# Nanobody substitutions against excinuclease ABC subunit C

The target was bacterial excinuclease ABC subunit C, possibly a single domain of it.

Target sequence: MFIVYILFSETIDMYYVGHTANIKDRLVRHNQGRSKSTKRGIPWRLMYSESFKTKPEAYQREMQIKKKKSRKYIENLINSSE

Starting nanobody, numbered sequentially along the chain: QVQLQESGGGLVQAGGSLRLSCAASGNTRILNNMGWYRQAPGKEREFVAAIVTVGITDYADSVKGRFTISRDNAKNTVYLQMNSLKPEDTAVYYCASLLKTYWGQGTQVTVSS

In silico complex, binder last:
């Protein structure tokens, strides 16, 4: 199972989108500064997830979300498809 | 419009347990991504726990292993099971949507030593 997830940082007021096979380990790594792309925004909080059977499906969904380049789109996802 | 109402707070002895409930009414799809927050006297409001779509949970380090967030979609309710309570857990507890658009009124939890 692969998870597409969205994190939020109040520190830098930004969302982060990624995918992982292990969301617990991934969230710990982000908040311990072990990921270069999210280091400046610690602490990060989980806001949203979707599950997929395969890594390619999760990657494509992650890219689809990122392609929108839209904070509003991300917030609509978090509000559960309003 | 969503309305959130907490219940289950009270006075409890250190080492004890409480279960908080957050009942939602109105457009309850917001329940998919919900959190618990707390504010102790003289401190800023802090994150406690979150539950997101598919049921994945996240916790503040200070409560990991002691608190459990859960959701009952049939009852439109999110719960916070608080075990092994400590005096430092004393606070007003709020449930909220993770975007912090909707908040409950808060419920007082007081843990005596």
């Amino acid at each position: 199972m692969f998870i597409v997830y969205i994190l939020f940082s109040e520190t830098i007021d930004m969302y982060y989108v990624g995918h992982t096979a292990n969301i617990k380990d991934r969230l710990v790594r982000h908040n311990q500064g072990r990921s270069k792309s999210t280091k400046r925004g610690i602490p990060w909080r989980l806001m949203y997830s979707e599950s997929f059977k395969t890594k390619p499906e999760a990657y494509q969904r992650e890219m689809q979300i990122k392609k929108k380049k839209s904070r509003k789109y991300i917030e609509n996802l978090i509000n559960s498809s309003e | 419009q969503v309305q959130l109402q907490e219940s289950g707070g009270g006075l409890v002895q250190a080492g004890g347990s409480l279960r908080l409930s957050c009942a939602a009414s109105g457009n309850t799809r917001i329940l998919n991504n919900m959190g618990w927050y707390r504010q102790a006297p003289g401190k800023e409001r802090e994150f406690v726990a979150a539950i997101v779509t598919v049921g994945i949970t996240d916790y503040a380090d200070s409560v990991k292993g002691r608190f459990t967030i859960s959701r009952d979609n049939a009852k439109n309710t999110v719960y916070l099971q608080m075990n092994s309570l400590k005096p430092e857990d004393t606070a007003v507890y709020y449930c909220a949507s993770l975007l912090k658009t909707y908040w409950g009124q808060g419920t007082q939890v007081t843990v005596s030593s």

All structures and binding outcomes here came from computation, and none was measured.

## Trial 1

Arg29Asn and Val52Met were applied to the starting nanobody. In CDR1, the backbone of Arg29 had hydrogen-bonded to target Ser80; in CDR2, Val52 had rested against target Leu46, Met47 and Tyr48.

The variant showed far poorer predicted binding and was dropped. It could not be placed reliably on the target. The longer methionine may have crowded the strand beneath it, but either substitution could have been responsible.

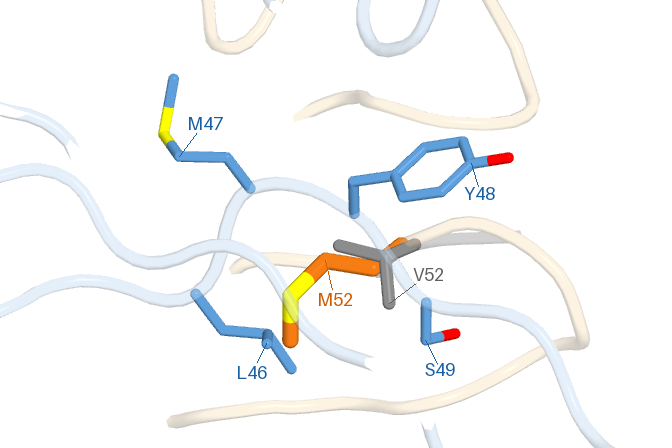
Val52Met overlaid on the earlier pose near target Leu46, Met47 and Tyr48, with the old side chain gray, the new one orange and target residues blue. Only one of the repeated predictions is pictured each time, with dashes for its possible hydrogen bonds; some don't hold up in repeat predictions, and the text doesn't count them.

## Trial 2

Arg29Val was paired with Asp58Ile. Arg29 had made its backbone bond to target Ser80, while CDR2's Asp58 had only grazed target Arg45 and Leu46.

The predicted verdict was a large loss, and the starting sequence remained the working design. No dependable complex emerged. Both substitutions replaced a charge with a branched hydrocarbon, perhaps a poor match for polar neighbours such as target Ser80 and Arg45.

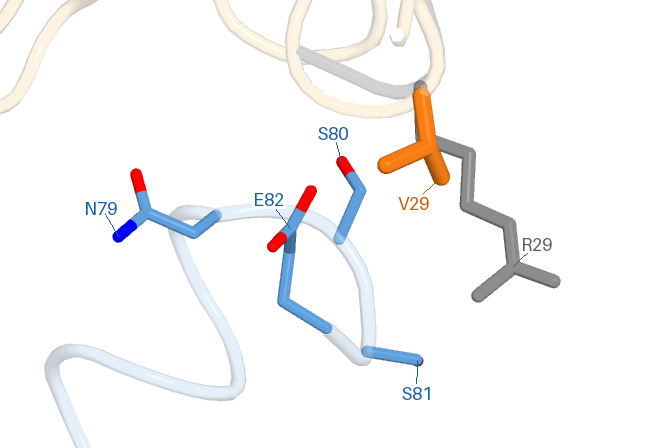
Arg29Val overlaid on the earlier pose near target Asn79, Ser80, Ser81 and Glu82.

## Trial 3

Ala50Lys and Val54Pro both altered CDR2. Ala50 had lightly contacted target Leu46, and Val54 had leaned on target Glu50.

Scoring placed the variant far below the working design in predicted binding, and it was discarded. Its position on the target was uncertain. Lysine may have been too long and charged for the space beside target Leu46, or proline may have distorted the loop.

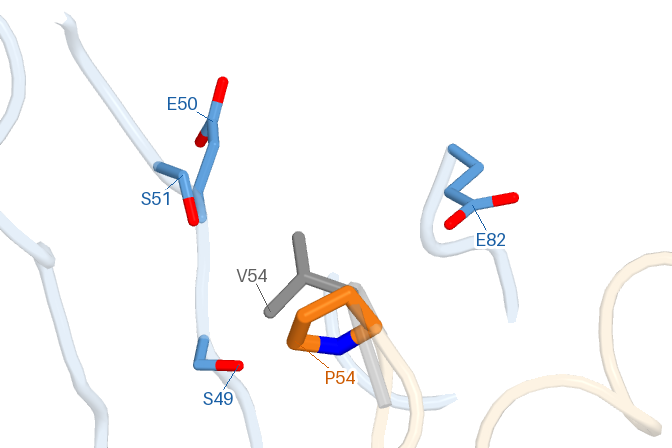
Val54Pro near target Ser49, Glu50, Ser51 and Glu82.

## Trial 4

Ile30Val and Leu99Gly shortened side chains in CDR1 and CDR3. Ile30 had brushed target Asn79, while Leu99 had lain against Glu75, Ile78 and Asn79 on a target helix.

The pair made for a better predicted binder and became the working design. Val30 still only brushed target Asn79, but the Gly99 backbone now hydrogen-bonded to it, as did binder Ser97. Binder Val52 and Thr53 gained contacts with target Ser49, while binder Asn32 lost its bond to target Ser80 and binder Ile56 left target Ile3. Removing the leucine plausibly let CDR3 approach the helix, although neither substitution was tried alone.

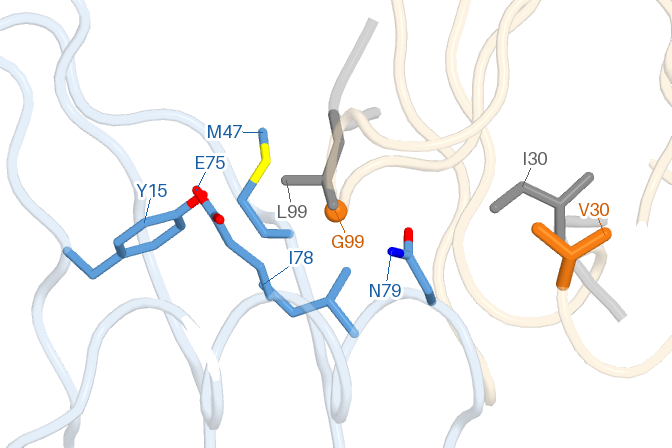
Leu99Gly and Ile30Val with target Tyr15, Met47, Glu75, Ile78 and Asn79.

## Trial 5

Ser97Asn enlarged a CDR3 residue that had hydrogen-bonded to target Asn79.

With this substitution, binding was expected to weaken, so serine stayed. Asn97 kept the bond and binder Ile56 regained target Ile3, but binder Asn33 lost its packing with target Tyr48 and Ile78, and binder Val52 drew away from target Ser49. The larger amide may have preserved its own bond at the expense of the neighbouring loops' fit.

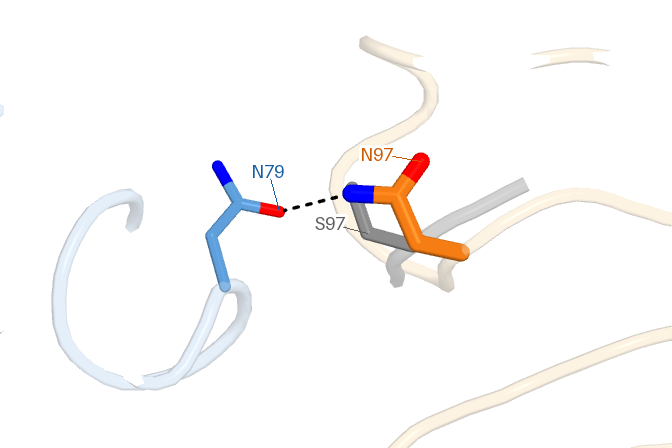
Ser97Asn beside target Asn79.

## Trial 6

Leu98Ser replaced the CDR3 leucine that had nestled against target Met47.

The variant showed much poorer predicted binding and was set aside. Ser98 still reached target Met47, so the contacts alone did not explain the drop. A small hydroxyl side chain probably covered the hydrophobic methionine less effectively than leucine had.

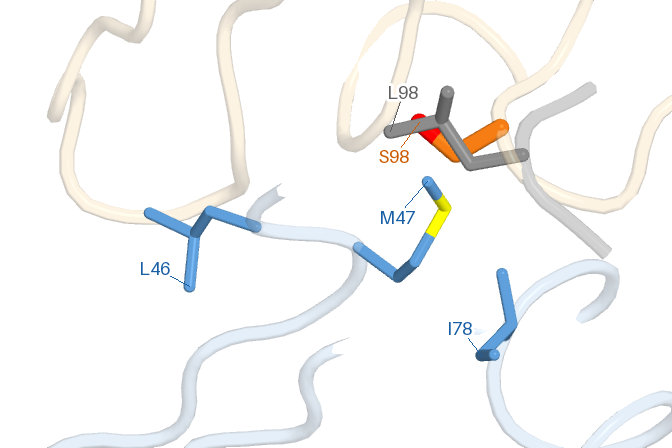
Leu98Ser near target Leu46, Met47 and Ile78.

## Trial 7

Asn32Ala trimmed a CDR1 residue that no longer had any consistent contact with the target.

The predicted verdict was a gain, and Ala32 entered the working design. It only skimmed target Ser80, and binder Lys100 lost its salt bridge to target Glu10. The contacts offered no clear explanation, though removing an amide with no target partner might have reduced the cost of shedding water at the interface.

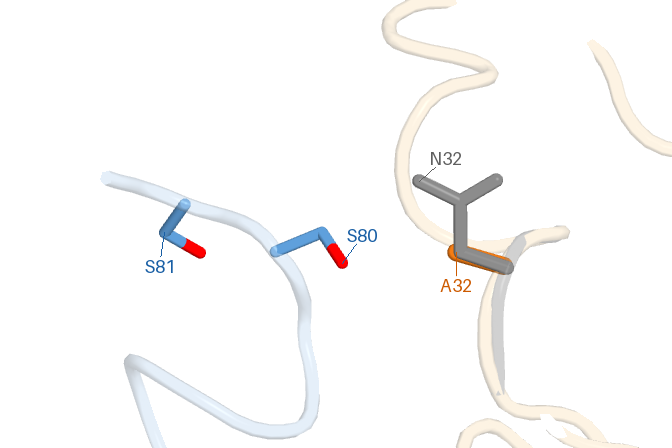
Asn32Ala near target Ser80 and Ser81.

## Trial 8

Tyr59Ile in CDR2 was combined with Gly99Lys in CDR3. Both old residues had hydrogen-bonded through their backbones, Tyr59 to target Arg45 and Gly99 to target Asn79.

Predicted binding fell far below that of the working design, which was retained. The variant had no trustworthy binding orientation. A long side chain at position 99 may have obstructed the close approach to the helix, but Tyr59Ile could also have contributed.

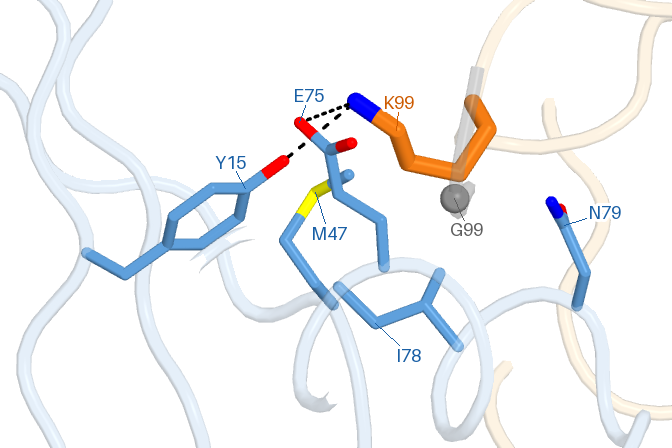
Gly99Lys near target Tyr15, Met47, Glu75, Ile78 and Asn79.

## Trial 9

Thr57Trp and Asp58Tyr introduced adjacent aromatics into CDR2. The Thr57 backbone had bonded to target Lys24. Asp58 by now sat against target Leu27, Arg45 and Leu46, and hydrogen-bonded to the Leu46 backbone.

Together they made for a far worse predicted binder and were rejected. No reliable arrangement was found. The rings were probably too bulky for this close-fitting stretch, and tyrosine could hardly have reproduced the short carboxylate's bond.

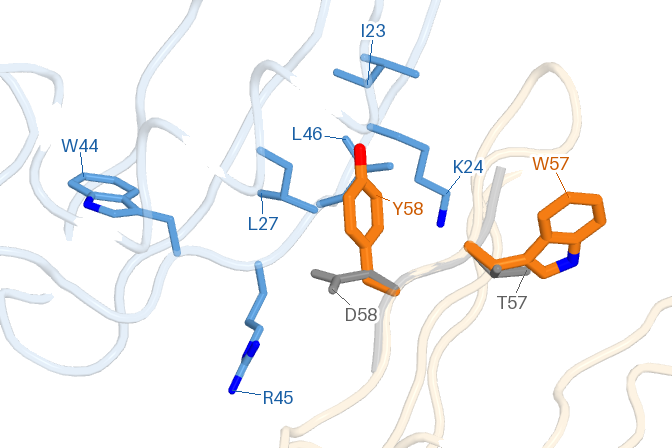
Asp58Tyr and Thr57Trp overlaid on the earlier pose near target Lys24, Leu27, Arg45 and Leu46.

## Trial 10

Val52Ala accompanied Thr101Tyr. Val52 had covered target Leu46, Met47 and Tyr48, and CDR3's Thr101 had hydrogen-bonded to target Asn79.

With both applied, binding was expected to weaken sharply, and neither was kept. The modelled complex was too uncertain to interpret. Alanine may have left a gap over the strand, or tyrosine may have disrupted the bonding around target Asn79.

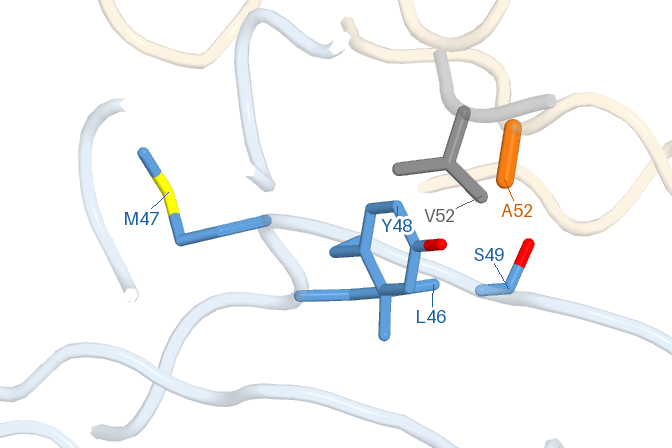
Val52Ala near target Leu46, Met47, Tyr48 and Ser49.

## Trial 11

Val30Tyr and Thr53Tyr replaced residues that, in the working design, only grazed target Asn79 and Ser49, respectively.

The variant showed far poorer predicted binding and was abandoned. Tyr30 pressed against target Asn79, Tyr53 remained marginal at target Ser49, and binder Asp58 gained a salt bridge to target Arg45. These added contacts did not account for the loss; the rings may have been awkward to accommodate beside small polar target residues.

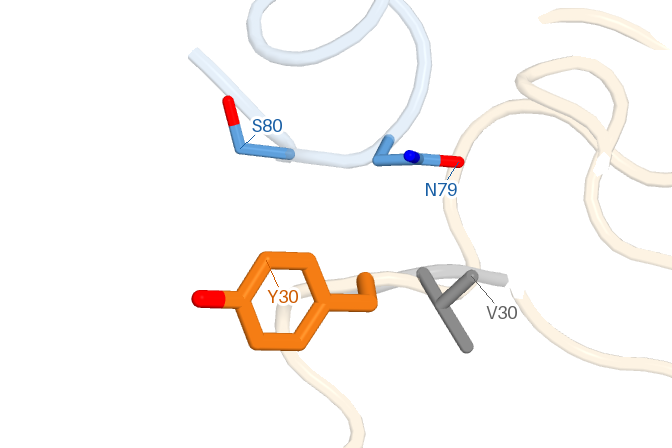
Val30Tyr near target Asn79 and Ser80.

## Trial 12

Leu98Arg put a long, charged side chain where leucine had met target Met47.

The predicted verdict was a large loss, so leucine remained. Arg98 still contacted target Met47 and bonded to the target Leu46 backbone. Binder Asp58 and Lys100 formed salt bridges with target Arg45 and Glu10, and binder Ile56 reached target Ile3. However, binder Asn33 left target Tyr48, and binder Tyr59 and Ser97 lost their bonds to target Arg45 and Asn79. As with serine, a polar group seemed ill-suited to this hydrophobic spot.

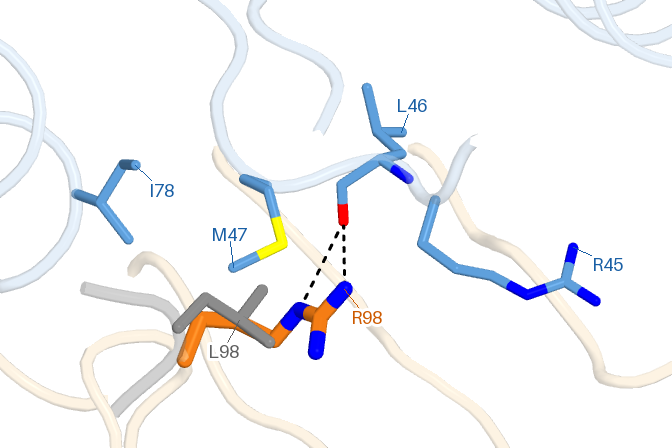
Leu98Arg near target Arg45, Leu46, Met47 and Ile78.

## Trial 13

Val54Leu and Tyr59Leu changed CDR2. Val54 had skimmed target Ser49 and Ser51, while the Tyr59 backbone had bonded to target Arg45.

Scoring put the pair above the working design in predicted binding, and both were carried forward. Leu54 lightly touched target Met1 and Ser51. Leu59 lost the backbone bond and only brushed target Arg45, which now formed a salt bridge with binder Asp58. That bridge may have helped, but it had also appeared in poorer variants, and neither leucine could be credited separately.

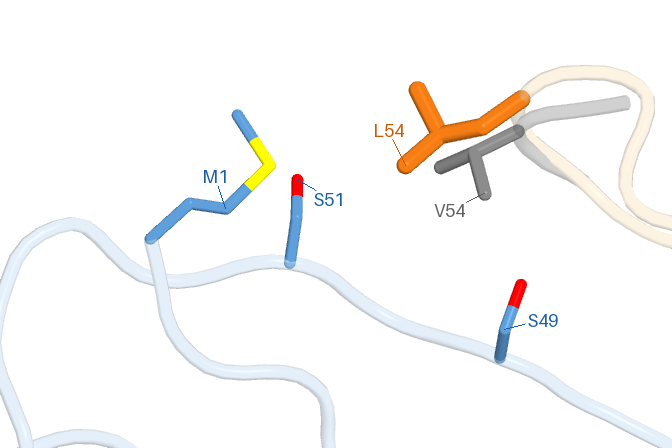
Val54Leu near target Met1, Ser49 and Ser51.

## Trial 14

Val52Phe was paired with Lys100Arg. Val52 had rested on target Leu46, Met47 and Tyr48, and CDR3's Lys100 had lain against target Phe8.

The result was a much worse predicted binder, leaving the working design unchanged. The variant could not be positioned with confidence. Methionine, alanine and phenylalanine at position 52 had now all accompanied large losses, suggesting a site sized for valine, although each came with another substitution.

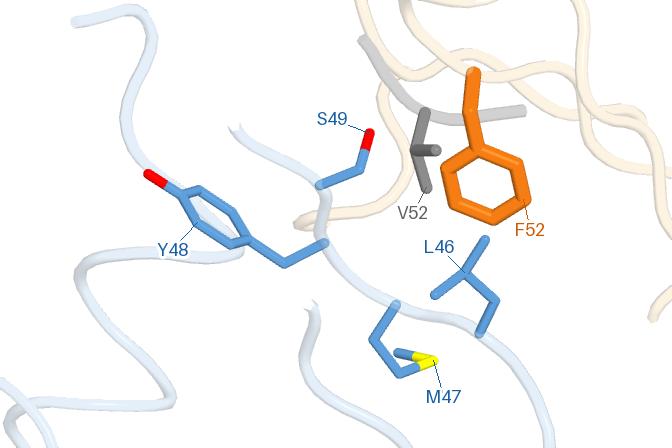
Val52Phe near target Leu46, Met47, Tyr48 and Ser49.

## Trial 15

Thr53Val was combined with Leu98Asn. Thr53 now hydrogen-bonded to target Ser49 through both backbone and side chain, and Leu98 contacted target Met47.

With these applied, binding was expected to weaken greatly, and both were dropped. Val53, lacking a hydroxyl, kept only its backbone bond. Asn98 stayed against target Met47 and bonded to its backbone, while binder Tyr102 reached target Asn79. The lost hydroxyl, the polar residue at position 98, or both could have explained the decline.

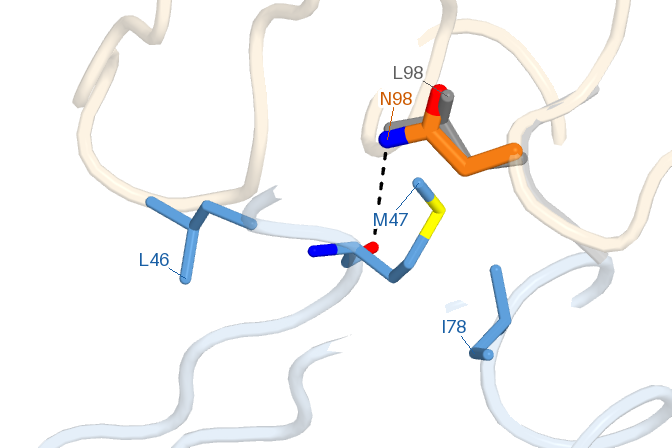
Leu98Asn near target Leu46, Met47 and Ile78.

## Trial 16

Ala50Gly and Leu98Gln replaced the residues that had grazed target Leu46 and covered target Met47, respectively.

The variant showed poorer predicted binding and was not adopted. Gly50 made no lasting target contact, while Gln98 touched target Met47 and bonded to the target Leu46 backbone. Again, a hydrogen bond apparently did not compensate for leucine's hydrophobic surface, though the glycine's share was unresolved.

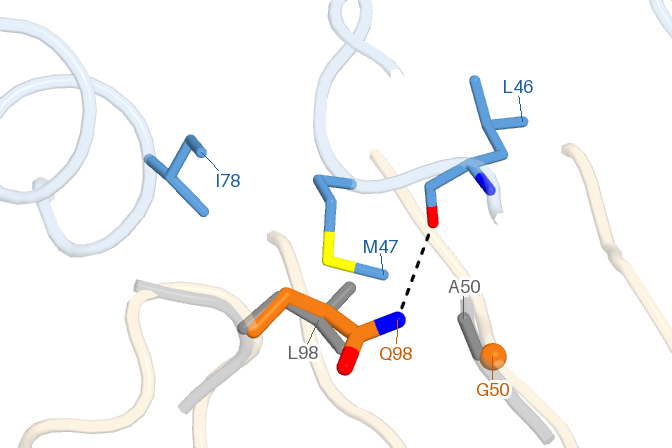
Leu98Gln and Ala50Gly near target Leu46, Met47 and Ile78.

## Trial 17

Thr53Ser removed a methyl group from the residue hydrogen-bonded to target Ser49.

The predicted verdict was roughly neutral, and threonine was retained. Ser53 kept the side-chain bonds to target Ser49 but lost its own backbone bond. Binder Val52 and Leu54 picked up contacts with that serine, and Leu54 also reached target Ile3, while binder Arg29 and Asn33 lost packing with target Glu82 and Ile78. The hydroxyl appeared to matter more than the methyl.

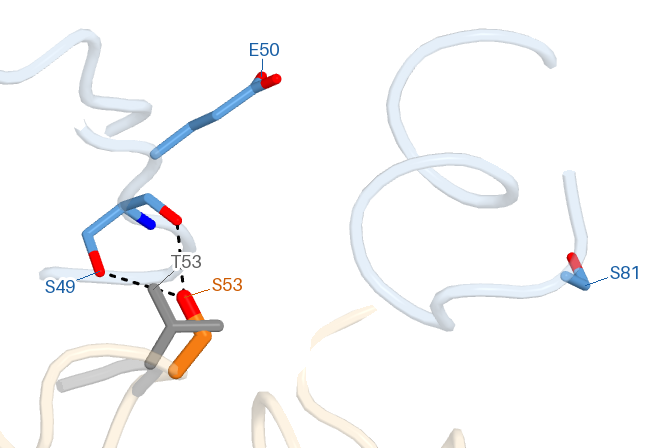
Thr53Ser near target Ser49, Glu50 and Ser81.

## Final design and target preferences

The best design came from trial 13 and carried Ile30Val, Asn32Ala, Val54Leu, Tyr59Leu and Leu99Gly. Its predicted binding was far better than the starting nanobody's, and its interface was modelled with confidence.

Final sequence: QVQLQESGGGLVQAGGSLRLSCAASGNTRVLANMGWYRQAPGKEREFVAAIVTLGITDLADSVKGRFTISRDNAKNTVYLQMNSLKPEDTAVYYCASLGKTYWGQGTQVTVSS

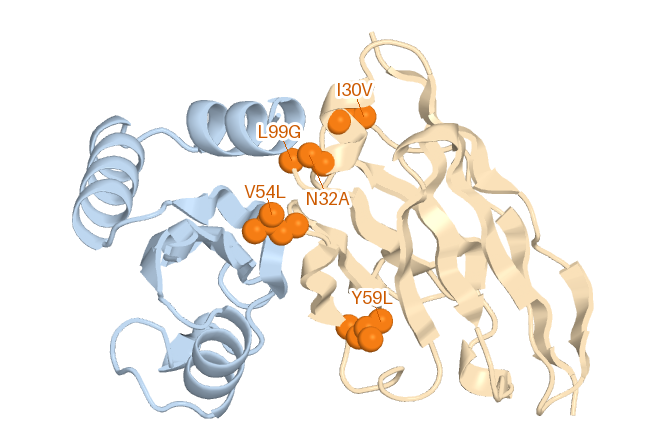
The whole final complex, with the target pale blue, the binder pale orange and side chains that differ from the start as orange spheres.

The predictions favored compact hydrophobic side chains over the target strand from Leu46 to Tyr48: leucine at binder position 98 against target Met47 and, less certainly, valine at 52. Binder Ile56 extended this patch to target Ile23, and framework Phe47 lay against target Arg45.

Around the patch, they favored short polar residues. On the binder, these were threonine or serine at 53 for target Ser49, Asp58 for target Arg45 and the Leu46 backbone, and Thr57, whose backbone met target Lys24. At the target helix, binder Ser97, Thr101 and the Gly99 backbone bonded to Asn79, while binder Asn33 bonded to the Ile78 backbone and nearby Ser81. Binder Arg29 paired with target Glu82, Lys100 rested on target Phe8, and alanine was preferred to asparagine at binder position 32.

The predictions argued against polar or charged residues at binder position 98 and against enlarging Ser97. On the weaker evidence of paired substitutions, they also disfavored resizing binder Val52, lysine at 50 or 99, proline at 54, and new aromatics at 30, 53, 57, 58 or 101. Extra hydrogen bonds and salt bridges did not rescue predicted binding once the leucine over target Met47 was gone.